User: The target is a DUF1064 domain-containing protein from Lactobacillaceae.

Target sequence: MDEMMNNSPTALNKRGTKIEKWGEKWDSQKELDFYERFLLGVVKPDNLSIHPHFTLCEKTTVEQGAVINSIKYTPDFVVYDDFKHILHVYDVKNSFGVYGIDQGNKLTFRLFAMKMGVPVEAVVVRKHDFKAACIGVTKQLNLTGKAQTPKPIVKTDPFYNWMEATNYQH

Starting minibinder sequence: MLYAIRSFISFMRIQLETGDSGYTPEQLKEIFAVFYDRAKDYKGNPMRAFLEAGISKEELEMLIREFFADDPESREEMLSSLNQ

Expert: All structures and binding effects discussed here are computed, not measured.

User: In the starting binder, the first baseline, F11 in helix 1 rests against target G41, V42 and K44. Loop residue Y23 hydrogen-bonds to the backbone of target G41 and V43 and lies against P45. What happens to binding in the F11V, Y23W variant?

Expert: It is predicted to fall sharply. The binder cannot be placed reliably on the target, so there are no new contacts to interpret. Valine offers less surface and tryptophan lacks tyrosine's hydroxyl, so either mutation could be responsible.

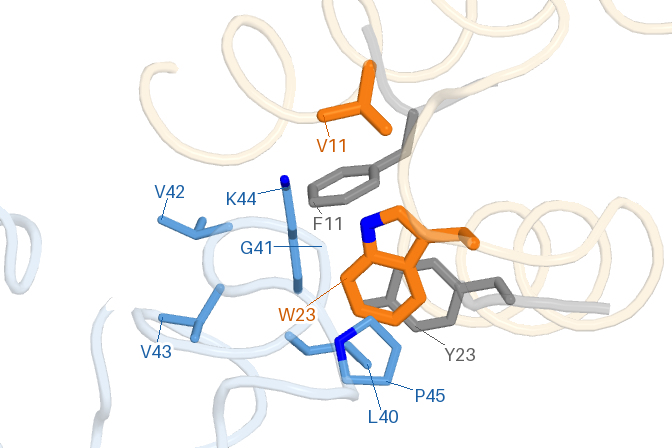
F11V and Y23W beside target L40 through P45, with old side chains in gray, new ones in orange and target residues in blue. Dashes in these pictures mark polar contacts in a single prediction; the text follows the consensus of the predictions, so the two can differ.

User: Is this binder improved by F11K alone, which replaces the ring lying on target G41, V42 and K44?

Expert: It appears not; predicted binding worsens, and the binding mode is uncertain. A flexible, positively charged side chain may be a poor substitute for a nonpolar ring, especially near target K44.

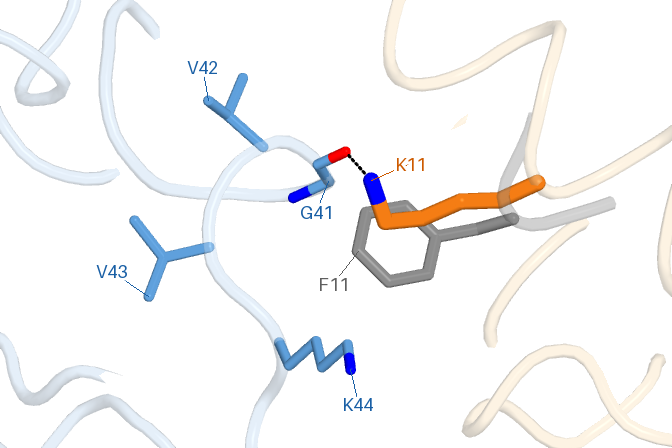
F11K with target G41, V42, V43 and K44.

User: Would F11Q, exchanging the same ring for a neutral amide, make the binder better?

Expert: Probably not; it looks worse in the prediction, again without a dependable pose. Glutamine is uncharged, which suggests that losing the ring is costly in itself.

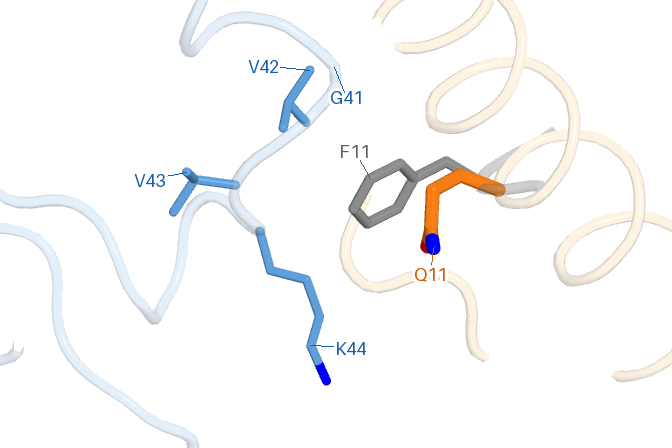
F11Q beside target G41 through K44.

User: In binder helix 2, F35 only grazes target L40, while R38 hydrogen-bonds to the backbone of target E36 and leans on R37. What happens to binding in the F35R, R38Q variant?

Expert: It is predicted to rise substantially, and both mutations enter the baseline. R35 hydrogen-bonds to the backbone of target E36 and L40. Q38 keeps the bond to E36 but gives up the R37 contact. Arginine can donate hydrogen bonds to exposed carbonyls, which plausibly makes better use of position 35, though the two mutations' effects cannot be separated.

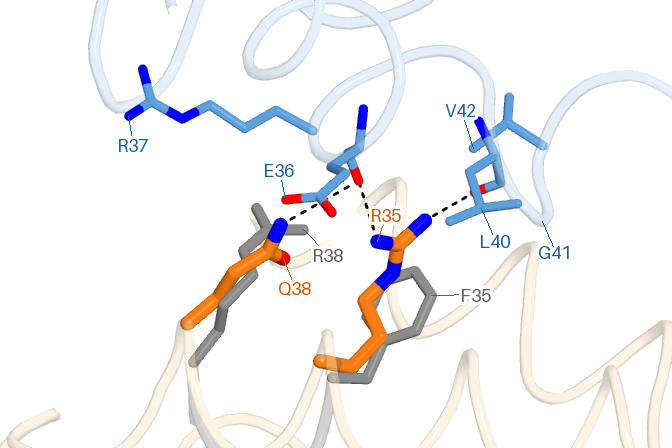
F35R and R38Q with target E36, R37, L40, G41 and V42.

User: In helix 1 of this baseline, S7 hydrogen-bonds to the backbone of target G41 and touches V42, while F11 covers G41, V42 and K44. Is the binder improved by S7D with F11P?

Expert: It appears not; predicted binding is far worse, and no trustworthy complex emerges. Aspartate normally cannot donate a hydrogen bond as serine does, and proline tends to break helices. Either could disturb this face of the binder.

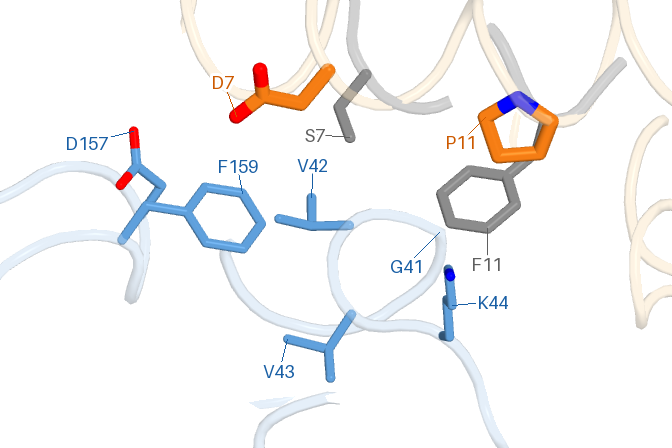
S7D and F11P with target G41 through K44, D157 and F159.

User: Would F11I, keeping a hydrophobic residue where the ring meets target G41, V42 and K44, make the binder better?

Expert: Probably not; it is modelled as worse. I11 reaches only G41. Binder F8 also loses its backbone hydrogen bond to target G41, and binder Y23 loses its packing against G41 and its bond to V43. The ring may help seat its neighbours in a way that a shorter, branched side chain cannot.

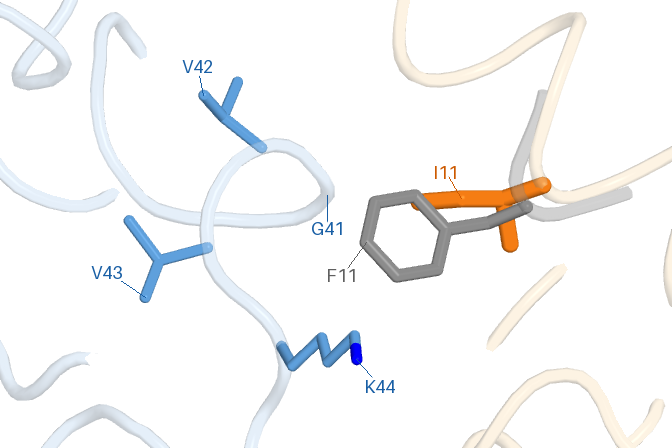
F11I with target G41, V42, V43 and K44.

User: Binder Y23 bonds to the backbone of target G41 and V43 and sits against G41 and P45. E26, in helix 2, has no lasting target contact. What happens to binding in the Y23N, E26Y variant?

Expert: It is expected to drop steeply. N23 merely brushes target P45, and Y26 finds no stable partner. Asparagine is probably too short to reach the backbone that tyrosine engages, although E26Y may contribute to the loss.

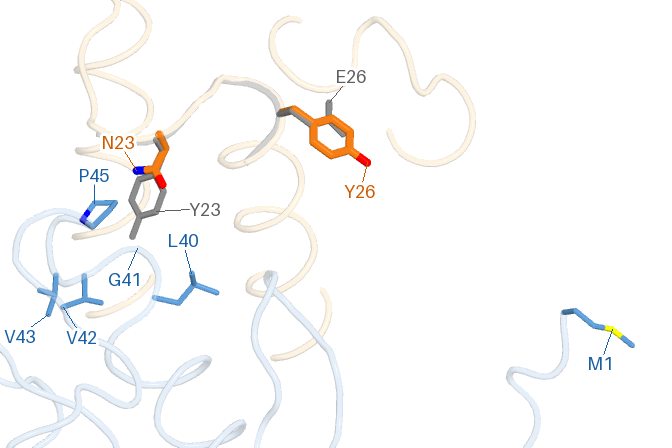
Y23N and E26Y with target M1, L40 through V43, and P45.

User: F8, in binder helix 1, lies against target G41, and their backbones share a hydrogen bond. Is this binder improved by F8L?

Expert: It appears so; predicted binding improves, and F8L joins the baseline. L8 itself makes only slight contact with target G41, but binder I31 now settles against that glycine. The smaller side chain may let helix 2 fit more closely.

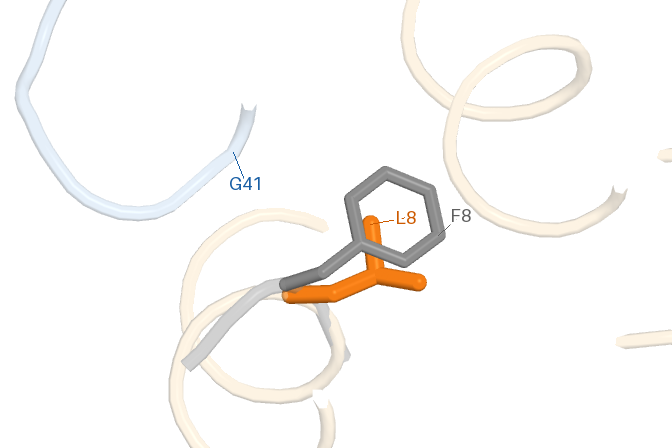
F8L beside target G41.

User: Binder F11 still meets target G41, V42 and K44, and binder E26 has no persistent contact. Would F11L with E26K make the binder better?

Expert: Probably not; the prediction is worse. L11 retains only G41, and K26 does not engage the target. Binder Q38 picks up target R37, but binder I31 loses G41. Reduced coverage at position 11 is a likely cause, though the charge reversal could also matter.

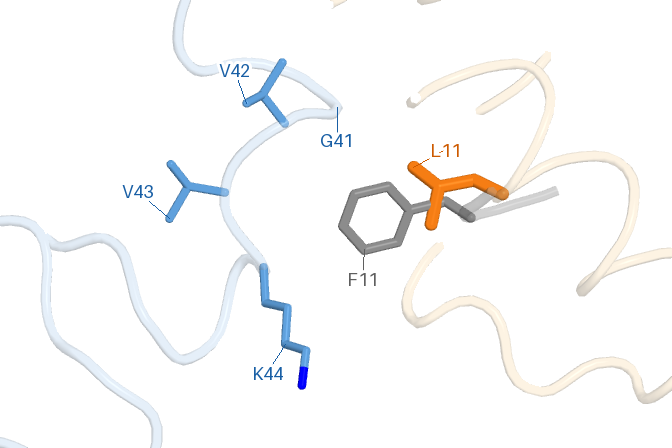
F11L with target G41 through K44.

User: A4, in binder helix 1, lightly touches target R37, G41 and V42. What happens to binding when A4V accompanies F11L, the same replacement of the ring?

Expert: It likely goes far down, according to the prediction. V4 gains packing against target V42, but L11 again holds only G41. Binder S7 stops packing on V42, and binder I31 loses G41. The added contact apparently cannot offset these losses, and valine might itself crowd S7.

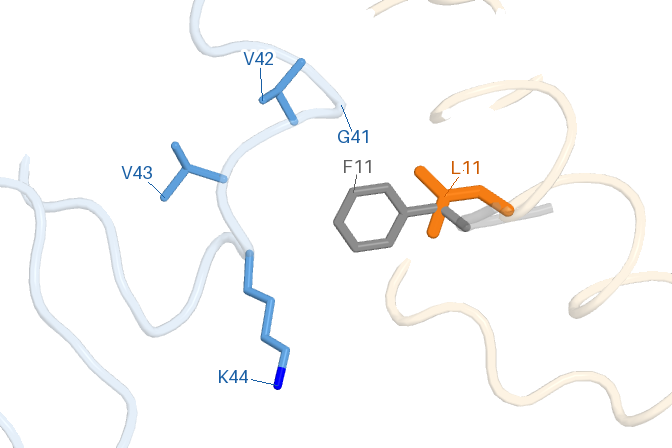
F11L beside target G41, V42, V43 and K44.

User: M1, at the binder's N-terminus, just skims target H128. Is this binder improved by M1Y?

Expert: It appears not; computed binding worsens. Y1 makes fuller contact with target H128, so the contacts do not explain the decline.

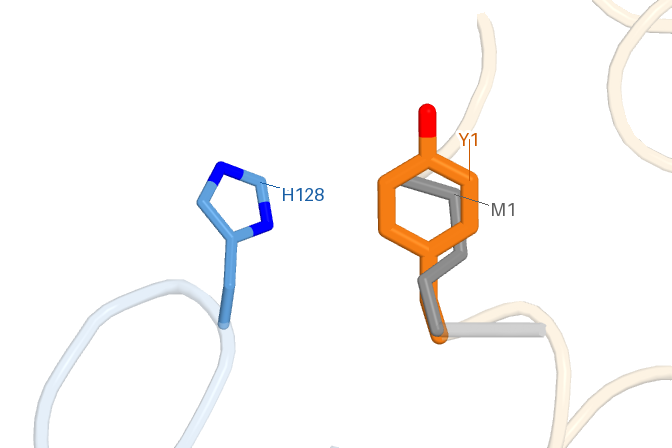
M1Y beside target H128.

User: Would F11I make the binder better now that the baseline carries L8? It again removes the ring from target G41, V42 and K44.

Expert: Probably not; it is predicted to be much worse. I11 touches only G41, while binder Y23 loses its G41 packing and its bonds to G41 and V43. Binder Q38 gains contact with target R37, and binder D41 forms a salt bridge with target K127, but these apparently do not compensate. Once more, F11 seems to support Y23.

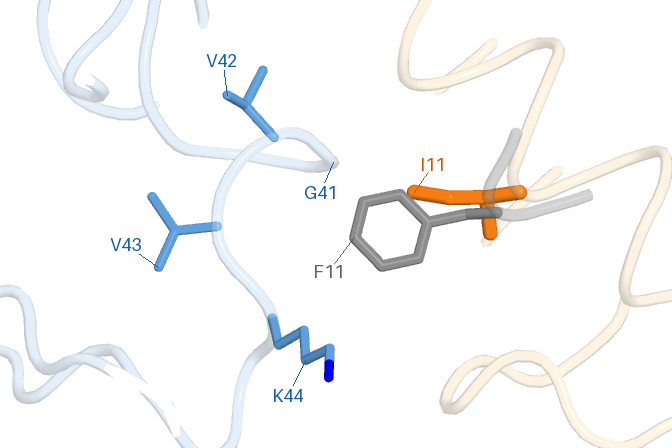
F11I beside target G41 through K44.

User: L51, in binder helix 3, makes no consistent contact with the target. What happens to binding in the L51F variant?

Expert: Predicted binding stays about the same, and the baseline keeps L51. F51 does not engage the target either, which probably explains why the extra bulk matters so little.

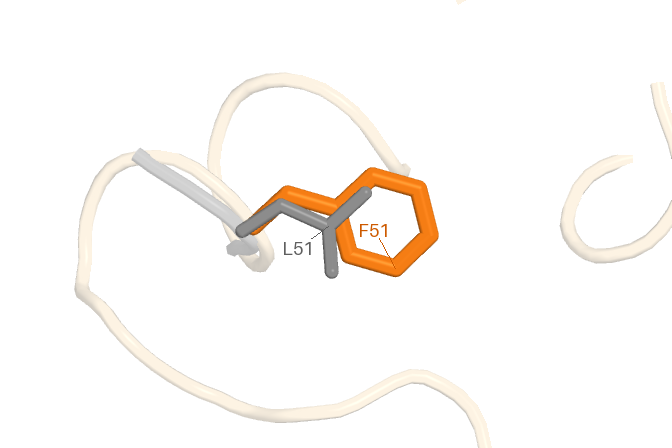
L51F, with no target residue near enough to be drawn.

User: Binder loop residue S21 grazes target K44, which F11 contacts along with G41 and V42. Is this binder improved by F11Q with S21Q?

Expert: It appears not; modelled binding worsens greatly. Q11 hydrogen-bonds to the backbone of target G41 but lacks the ring's packing, and Q21 has no stable contact. A polar bond seems a poor trade for that packing, consistent with F11Q alone, though S21Q may add to the cost.

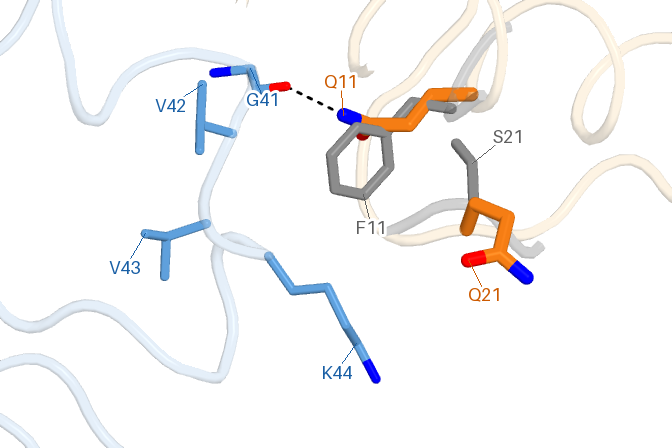
F11Q and S21Q with target G41 through K44.

User: Would F11T, putting a small polar residue where the ring meets target G41, V42 and K44, make the binder better?

Expert: Probably not; it looks far worse in the prediction. T11 keeps no steady hold on the target, and binder I31 loses target G41. Threonine is presumably too small to span this stretch of loop.

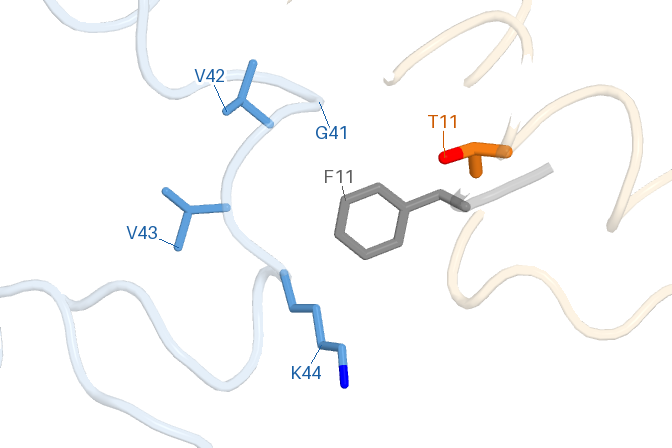
F11T with target G41, V42, V43 and K44.

User: V34, in binder helix 2, rests on target W22. What happens to binding in the V34L variant?

Expert: It is predicted to go up, and V34L enters the baseline. L34 keeps target W22 and also reaches E36. Leucine's extra length likely fills space between the two while preserving nonpolar contact with the tryptophan.

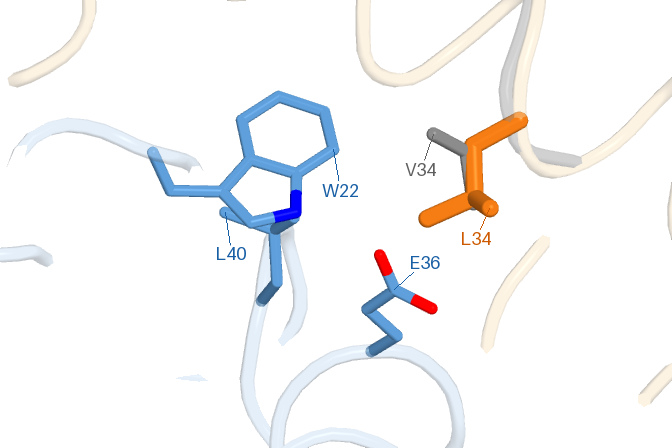
V34L with target W22, E36 and L40.

User: Which design ranks best overall, and what does this target want from a binder?

Expert: The best carries F8L, V34L, F35R and R38Q. It ranks far above the start, and its interface is predicted with confidence.

Final sequence: MLYAIRSLISFMRIQLETGDSGYTPEQLKEIFALRYDQAKDYKGNPMRAFLEAGISKEELEMLIREFFADDPESREEMLSSLNQ

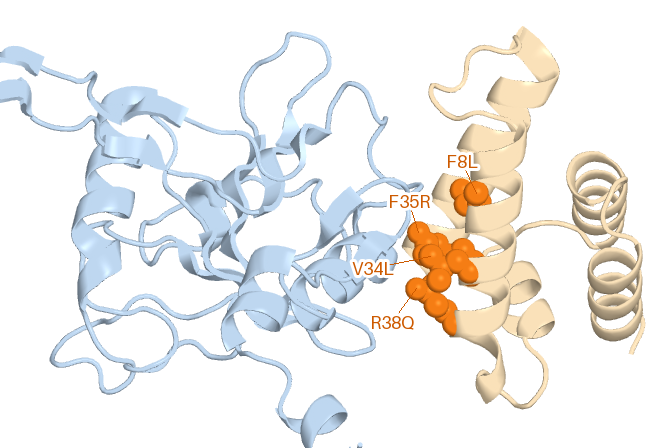
The whole final complex, with the target in pale blue, the binder in pale orange and side chains that differ from the start as orange spheres.

The predictions favor a binder that covers the target's L40 to P45 loop and hydrogen-bonds to its backbone. Central to this are binder F11, lying across target G41, V42 and K44, and binder Y23, bonding to G41 and V43 while resting on G41 and P45. Binder S7 adds a small hydrogen-bonding side chain at target G41. Leucine is preferred to phenylalanine at position 8, whose backbone bond to G41 is present in the final model.

Along helix 2, the predictions favor aliphatic side chains followed by hydrogen-bond donors. Binder I31 meets target W22, L40 and G41, and binder L34 spans W22 and E36. Binder R35 and Q38, favored as a pair, bond to the backbone of target E36, with R35 also reaching L40. Around this core, binder Y3 contacts target V42, D157 and F159, binder E30 lies on W22, and binder D41 pairs with K127, though no variant tests those positions.

The predictions argue most consistently against replacing F11 with an aliphatic, polar or charged residue. They also disfavor M1Y and the variants that replace S7 or Y23, although those two change only alongside other mutations. They favor keeping the central loop contacts intact over trading them for new contacts at the edges.